Sequence edits in a minibinder against a Lactobacillaceae YokE-like PH domain-containing protein

The target is a YokE-like PH domain-containing protein from Lactobacillaceae.

Target sequence, possibly a single domain of the protein: MDLNNLNENEVRVLINAEKNLTNIMEYQDIINQIHQTLILTSHTYRCSVKDNKRGIVYRFQIHSTPITTRFSVGLMFIENRIHLIRLGFEDDLRHVNNYGTKSELVILGSHTQLNSPAGKYVSKNVIPIGSIDEFKNVKKIKDALDEFISYTHITDNGR

Starting minibinder sequence: MEPSLDDFEDDLENAVSFAADSHNLEQAKKQVALIMRQYANKSKYKDAYLEQLDEFTRKYEELRKENIPIEDKFQRIFDMIKEAVKALRRAQ

In silico complex, binder last:
Amino acid sequence: MDLNNLNENEVRVLINAEKNLTNIMEYQDIINQIHQTLILTSHTYRCSVKDNKRGIVYRFQIHSTPITTRFSVGLMFIENRIHLIRLGFEDDLRHVNNYGTKSELVILGSHTQLNSPAGKYVSKNVIPIGSIDEFKNVKKIKDALDEFISYTHITDNGR
Amino acid sequence: MEPSLDDFEDDLENAVSFAADSHNLEQAKKQVALIMRQYANKSKYKDAYLEQLDEFTRKYEELRKENIPIEDKFQRIFDMIKEAVKALRRAQ
Repeated sequence: MDLNNLNENEVRVLINAEKNLTNIMEYQDIINQIHQTLILTSHTYRCSVKDNKRGIVYRFQIHSTPITTRFSVGLMFIENRIHLIRLGFEDDLRHVNNYGTKSELVILGSHTQLNSPAGKYVSKNVIPIGSIDEFKNVKKIKDALDEFISYTHITDNGR
Repeated sequence: MEPSLDDFEDDLENAVSFAADSHNLEQAKKQVALIMRQYANKSKYKDAYLEQLDEFTRKYEELRKENIPIEDKFQRIFDMIKEAVKALRRAQ
């Protein structure tokens, strides 16, 4: 599997693969920090998650803002800094798929980015969050984290 | 303790990504500048961070005047923060 050239099926396989938190205390500390209302600026919380069968290590990232309904959560391959999946939450978000082509399409509101390089504007594979039943009614970061962990099969069973 | 440049890069990329999804160039500029100041204040390499902030600000002012699609402007901002991170890695 080439992490720099994933097809749609490979992305789906990786999303559904069992993954383990490599340090449960690190994740619990992040949850405690998010629960506290001391954040005055945007911040990215991060910890590691591993697909042990494939030996793939992810950075599990949670980006919060002073606006409690505006946040993102995602898994990024540590090897190449590509987001396997990233959820962005806020009603005013706007993303343009297939920018500059005949297939150009604007996606409004909360959305999901799949197989999307960090540090680049994503030109495709963005879908409305409501297309994923698990996330269609999610408004708060805590609920988004619970659903994301379930959706991506992240567990704390690492022994 | 010296702040991590990996964390710095992540913070910048996430802030710019969110600003891009908000279709808001000024948000990207404000967030990048704020993050650079925050890291400068925590680092023994404060002057290096402030130099990158000055360079970013100058490049941003030229970029916002260019007549190119806003999506291309966000790509340029991503390139600019990548160069800032590289410069800071060399300084340390």

All structures and outcomes described here are model predictions, and none is an experimental measurement.

The mutant D6E+A20K+F78Y underperforms the starting sequence in silico. In the starting complex, binder D6 on helix 1 only grazes target R59, A20 on the same helix rests against target Y121, and F78 on helix 4 lies over the target loop G119, K120 and Y121. The mutant has no reliable binding pose, so its contacts cannot be described. A long, charged lysine may fit poorly where alanine meets an aromatic ring, and the added hydroxyl at position 78 may lack a partner, but the edits cannot be judged separately. The parent sequence, meaning the best design so far, is unchanged.

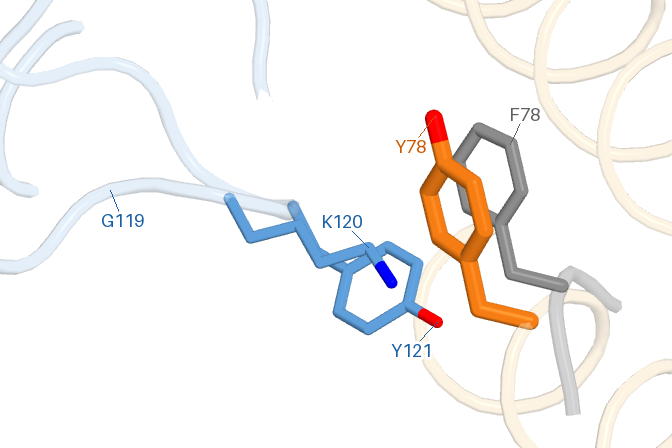
F78Y near target G119, K120 and Y121, with the old side chain in gray, the new one in orange and target residues in blue. The close-ups each come from a single predicted structure, whose polar contacts are dashed; the text counts only contacts that most of the models share.

D21H+L34N is predicted to impair binding. Binder D21, on helix 1, forms a salt bridge with target R86, hydrogen-bonds to H111, sits against L93 and H111, and shares a backbone hydrogen bond with R94. Binder L34, on helix 2, has no persistent contact with the target. The model cannot place this mutant with confidence. Histidine removes the negative charge and adds a ring at a closely surrounded site, while asparagine at position 34 could weaken the binder's own fold. Either could be responsible, and neither edit is kept.

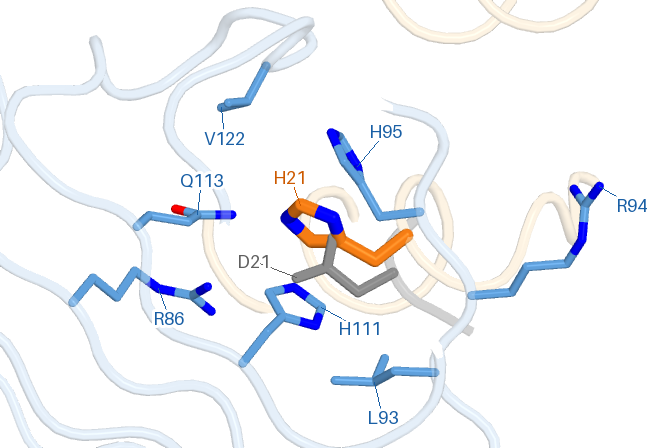
D21H among target R86, L93, R94, H95 and H111.

With F18L, computed binding is essentially unchanged. The phenylalanine, on binder helix 1, nestles against target R70, F71 and L93, whereas the leucine only brushes R86 and L93. The binder also shifts: its D11 loses a salt bridge with target R46 and its K82 approaches the like-charged R81, while its Q75 and F78 gain contact with target Y121 and V122, respectively. These gains on helix 4 may offset the losses on helix 1. The parent sequence retains F18.

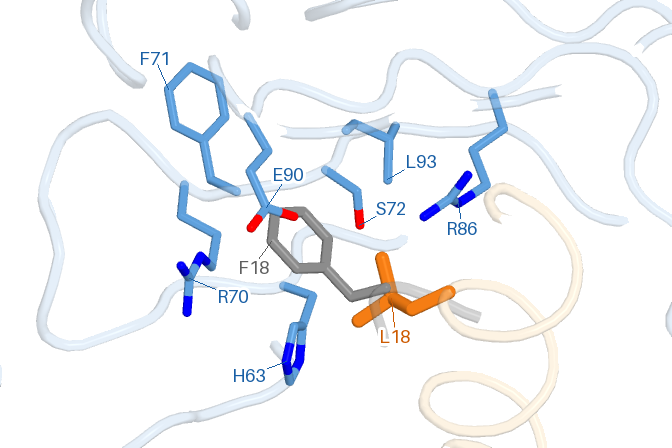
F18L with target R70, F71, R86 and L93.

D11Y performs about as well as the parent sequence in silico. On binder helix 1, the aspartate's salt bridge with target R46 gives way to contact between the tyrosine and target H63. In the shifted pose, binder D7 and D10 no longer lie against target R46 and R59, but D10 meets T44, A20 meets V122, and D21 gains a backbone hydrogen bond with H95. The ion pair at position 11 therefore appears exchangeable for other contacts, with no net benefit. The edit is not carried forward.

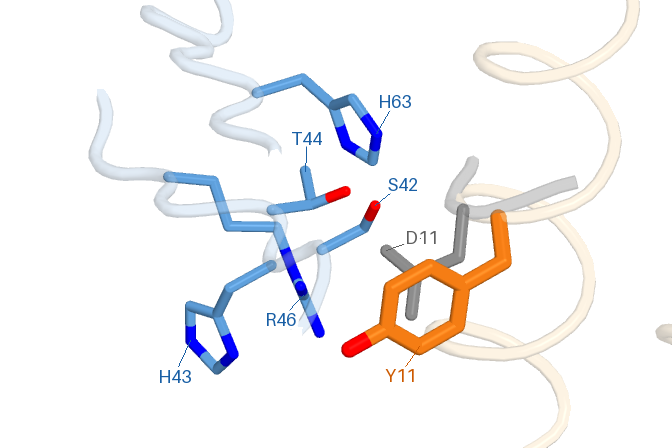
D11Y with target T44, R46 and H63.

F78M is expected neither to help nor to hurt. Binder F78 covers target G119, K120 and Y121, and the methionine keeps only Y121. The pose again moves, and binder D11 loses its salt bridge with target R46. On helix 4, binder E71 now touches target K124, D72 forms a salt bridge with that lysine, and F74 reaches target V122. A flexible, nonpolar side chain seems tolerable here because the binder can settle differently. F78 stays in the parent sequence.

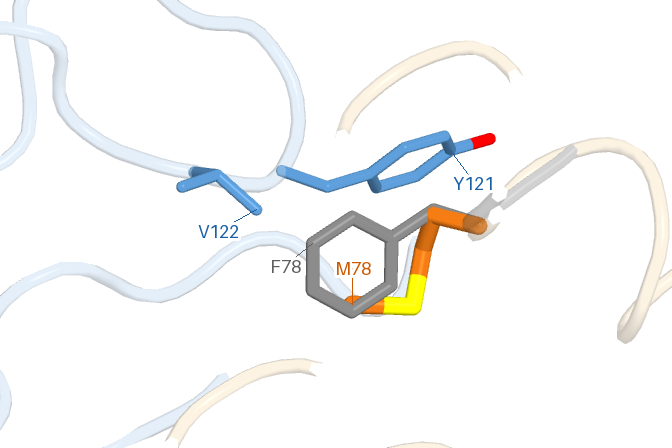
F78M near target Y121 and V122, with the old binder superimposed on the new pose.

Computed binding goes down with E71G. Binder E71, on helix 4, lies against the target tyrosines Y99 and Y121, and the glycine mutant yields no dependable pose. Glycine leaves no side chain to cover these rings and is also a poor helix former, so lost surface contact and a looser helix are both plausible causes. The edit is discarded.

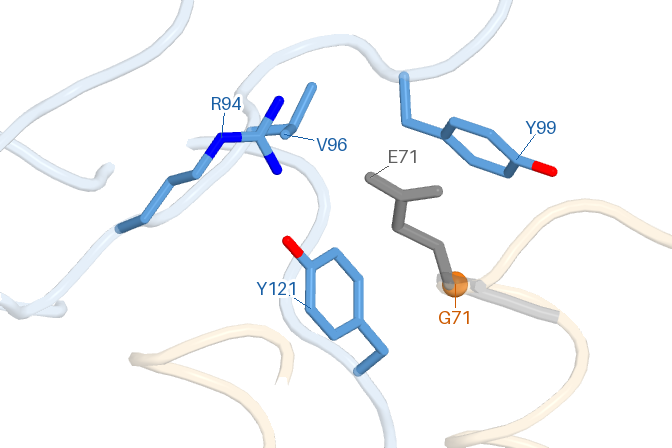
E71G near target V96, Y99 and Y121, with the mutant superimposed on the earlier design's pose.

E9A+E71N+F78W is computed to be unfavorable. In the parent sequence, binder E9 on helix 1 contacts target R81, E71 contacts Y99 and Y121, and F78 contacts the loop from G119 to Y121. No trustworthy pose emerges for the mutant. Alanine removes an acid beside an arginine, asparagine offers the tyrosines less surface, and tryptophan may be too large for the loop. A loss from shortening residue 71 would agree with E71G, but it is not isolated here. None of these edits is retained.

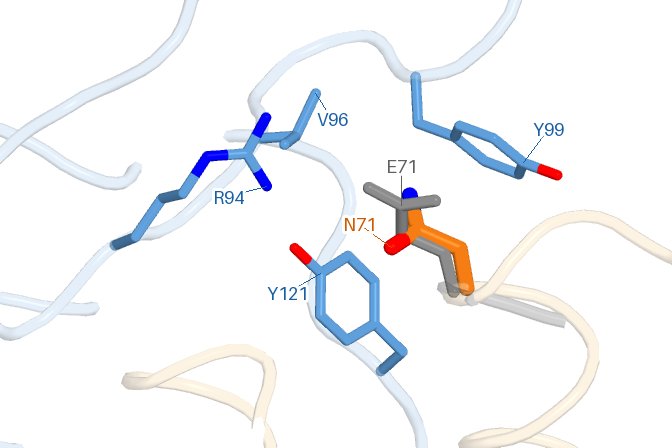
E71N near target V96, Y99 and Y121, with the mutant superimposed on the earlier design's pose.

D72I is expected to hurt binding. Binder D72, on helix 4, touches target Y99 and hydrogen-bonds to it, while the mutant's placement is too uncertain to interpret. Isoleucine cannot accept a hydrogen bond from the tyrosine hydroxyl, and its branched side chain may fit the site less well. This suggests that position 72 serves Y99 as a polar partner, and the aspartate is kept.

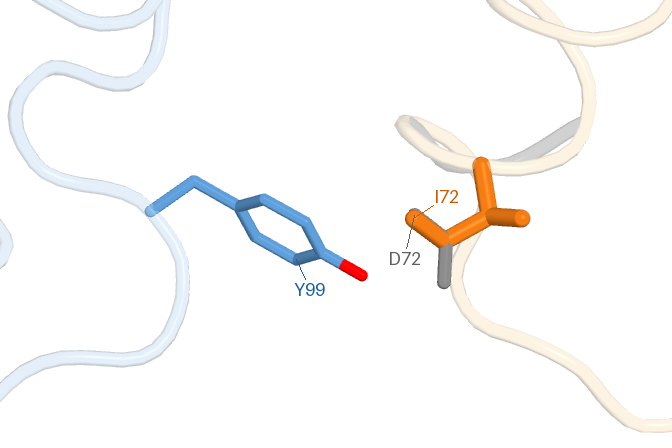
D72I beside target Y99, with the mutant superimposed on the earlier design's pose.

The mutant E13K+S22A+F78H underperforms in silico. On binder helix 1, E13 forms a salt bridge with target R81 and rests on A118 and G119, and S22 makes only glancing contact with target E90 and L93. The model finds no convincing pose for the mutant. Lysine at position 13 would face a like charge in R81, and histidine at position 78 would present a smaller, more polar ring to the Y121 loop. Both are possible explanations, and the parent sequence stands.

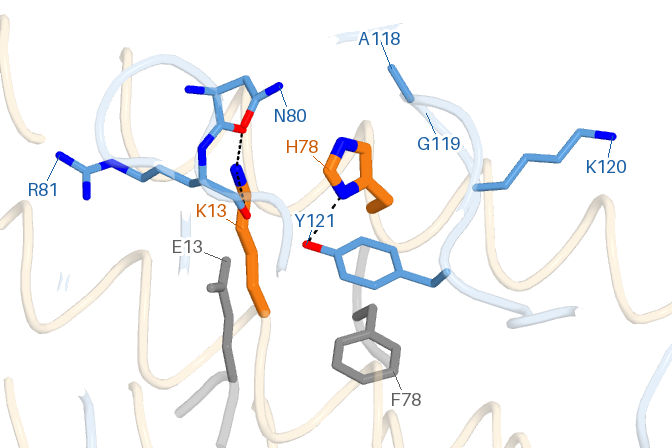
E13K and F78H with target R81, A118, G119, K120 and Y121.

Q75N is predicted to improve binding by a large margin. Binder Q75, on helix 4, hydrogen-bonds to the backbone of target Y121. The asparagine preserves that bond, adds a hydrogen bond to target Y99, and fits against Y121. Shorter by one methylene group, it appears to hold its amide at a suitable distance to link both tyrosines, with less flexibility to lose on binding. The gain comes even though binder D10 no longer leans on target R59 and N14 loses its hydrogen bond to target Q61. The Q75N mutant becomes the parent sequence.

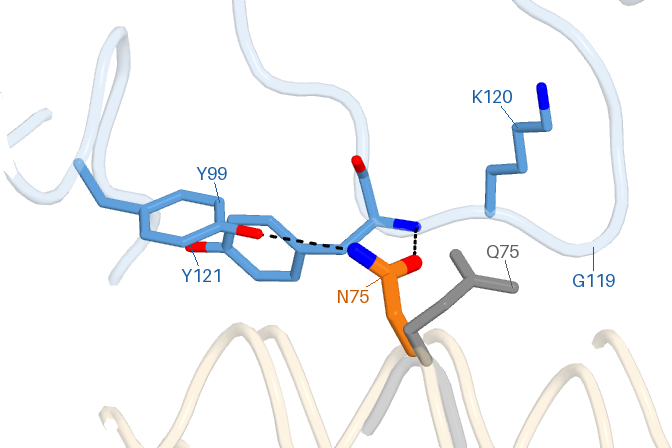
Q75N with target Y99, G119, K120 and Y121.

With D11L+F18P+F74W, computed binding goes down sharply. Binder D11 pairs with target R46 in the parent sequence, but the leucine has no lasting target contact. Binder F18 lies against target H63, R70, F71 and S72 and has a backbone hydrogen bond with R70, whereas the proline merely grazes L93. On helix 4, binder F74 lightly touches target Y121, and the tryptophan finds no stable partner. New contacts from binder I70 to target Y99 and from D79 to Y121 do not compensate. Since D11Y and F18L are each tolerated, distortion of helix 1 by proline is a reasonable suspect, although the combined losses could also account for the result. The edits are dropped.

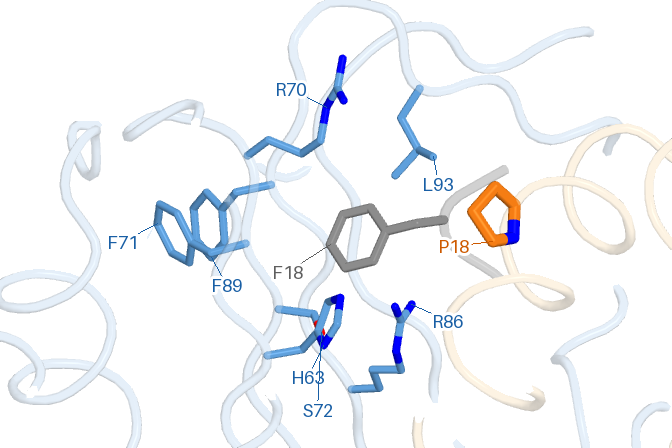
F18P with target H63, R70, F71, S72 and L93.

E13Q leaves predicted binding about level. At binder position 13, the salt bridge with target R81 becomes a hydrogen bond, and contact with target A118 and G119 persists. Glutamine has nearly the shape of glutamate, so the result suggests that a negative charge is dispensable here. The parent sequence is not updated.

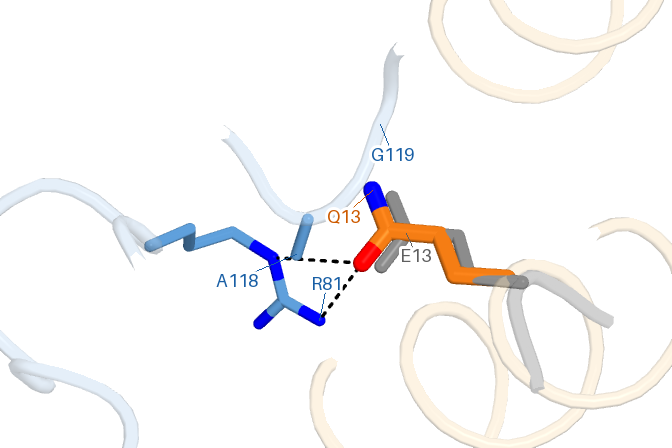
E13Q with target R81, A118 and G119.

S17A+Q31D+E71F outperforms the parent sequence in silico. Binder residue 17, on helix 1, skims target R86 as either serine or alanine. On helix 2, binder Q31 makes marginal contact with target S42, and D31 has no consistent contact. At binder position 71, phenylalanine keeps the glutamate's contacts with target Y99 and Y121 and also reaches V96. Nearby, binder D21 gives up its salt bridge with target R86 and its close fit against H111, but meets H95 and hydrogen-bonds to Y121, while binder H23 gains a hydrogen bond to the backbone of target R94. An aromatic ring suits a patch of valine and tyrosines, and a preference for bulk would fit the results with glycine and asparagine at position 71. No mutant tests E71F alone, however, so its share of the gain is uncertain. All three edits enter the parent sequence.

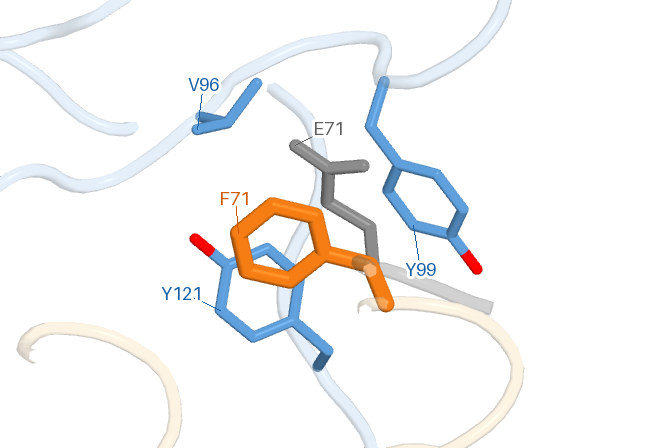
E71F with target V96, Y99 and Y121.

E9L+N75Q+F78K is computed to be strongly unfavorable. In the parent sequence, binder E9 forms a salt bridge with target R81, N75 hydrogen-bonds to Y99 and the Y121 backbone, and F78 covers G119 to Y121. The mutant cannot be positioned reliably. Restoring glutamine reverses an edit with a large predicted benefit and probably contributes. Leucine also cannot pair with R81, and lysine at position 78 brings a positive charge toward target K120. The parent sequence remains as it is.

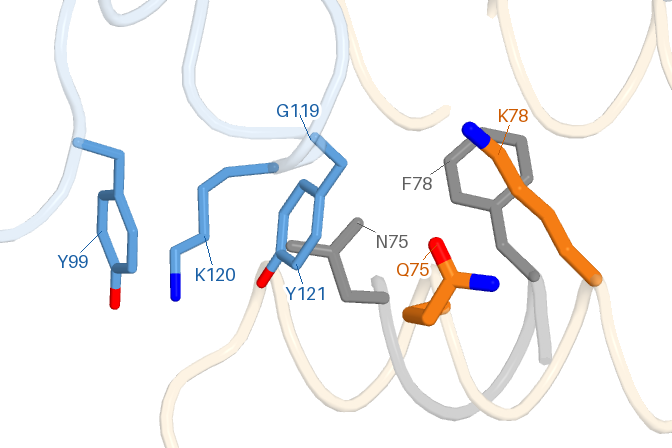
N75Q and F78K with target Y99, G119, K120 and Y121.

Computed binding goes up with E13N+A17T. At binder position 13, asparagine keeps contact with target A118 but loses the glutamate's salt bridge with R81 and its contact with G119. One helical turn away, threonine at position 17 lightly touches target Q113 and A118, in addition to the R86 that alanine skims. Binder D10 loses a salt bridge with target R46 and now rests against Q61 without hydrogen-bonding to it. Tolerance of a neutral residue 13 agrees with E13Q, and threonine may fill a little more space, but the contacts do not clearly explain the gain. Both edits are carried forward.

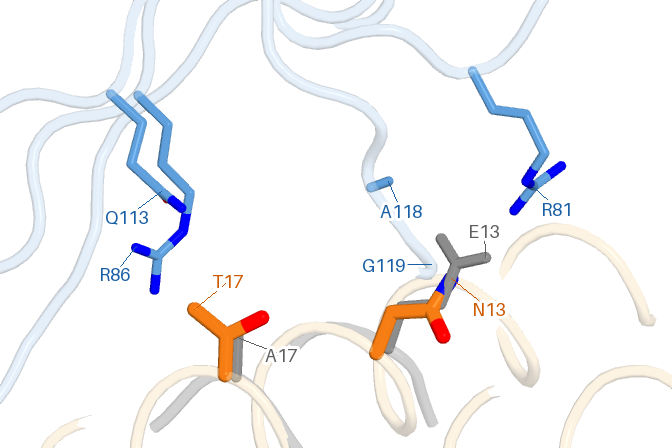
E13N and A17T with target R81, R86, Q113, A118 and G119.

The best design overall is E13N+S17T+Q31D+E71F+Q75N relative to the starting sequence. It outperforms the start by a wide margin in silico, and its interface is predicted with confidence.

Final minibinder sequence: MEPSLDDFEDDLNNAVTFAADSHNLEQAKKDVALIMRQYANKSKYKDAYLEQLDEFTRKYEELRKENIPIFDKFNRIFDMIKEAVKALRRAQ

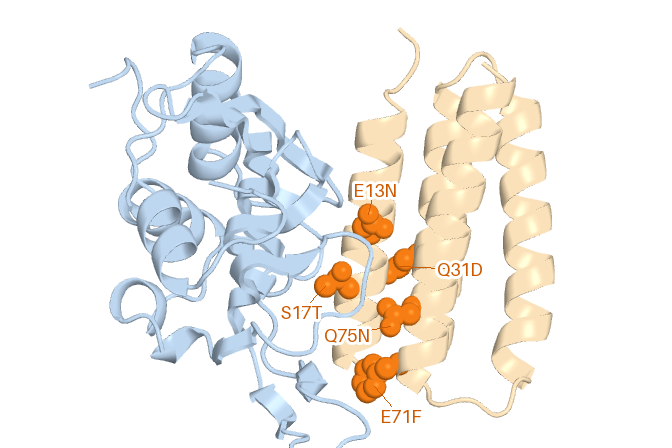
The final complex, with the target in pale blue, the binder in pale orange and the side chains that differ from the start as orange spheres.

The predictions favor a binder that engages the target's tyrosines Y99 and Y121 with both hydrogen bonds and nonpolar surface, mainly from helix 4. The clearest preference is for a short amide at binder position 75, where asparagine links Y99 to the Y121 backbone. Position 72 favors a hydrogen-bond acceptor for Y99, and position 71 appears to favor a large ring against target V96, Y99 and Y121. Position 78 accepts phenylalanine or methionine beside Y121, and the small binder A20 meets the same tyrosine from helix 1.

Along helix 1, the best design sets the acids D6, D7, E9, D10 and D11 against the target arginines R46, R59 and R81, although not every ion pair is needed: position 11 tolerates tyrosine, and position 13 a neutral amide. Binder N14 hydrogen-bonds to target S72 and R86, and F18 supplies nonpolar contact with target R70, F71, S72 and L93, though leucine is tolerated there. Binder D21 hydrogen-bonds to target H95, H111 and Y121 and, together with binder H23, engages the R94 backbone.

The predictions argue against glycine at binder position 71, isoleucine at 72 and the longer glutamine at 75. With less certainty, because these appear only alongside other edits, they also disfavor a nonpolar residue at 9, lysine at 13 or 20, proline at 18, histidine at 21, and a larger, more polar or charged side chain at 78.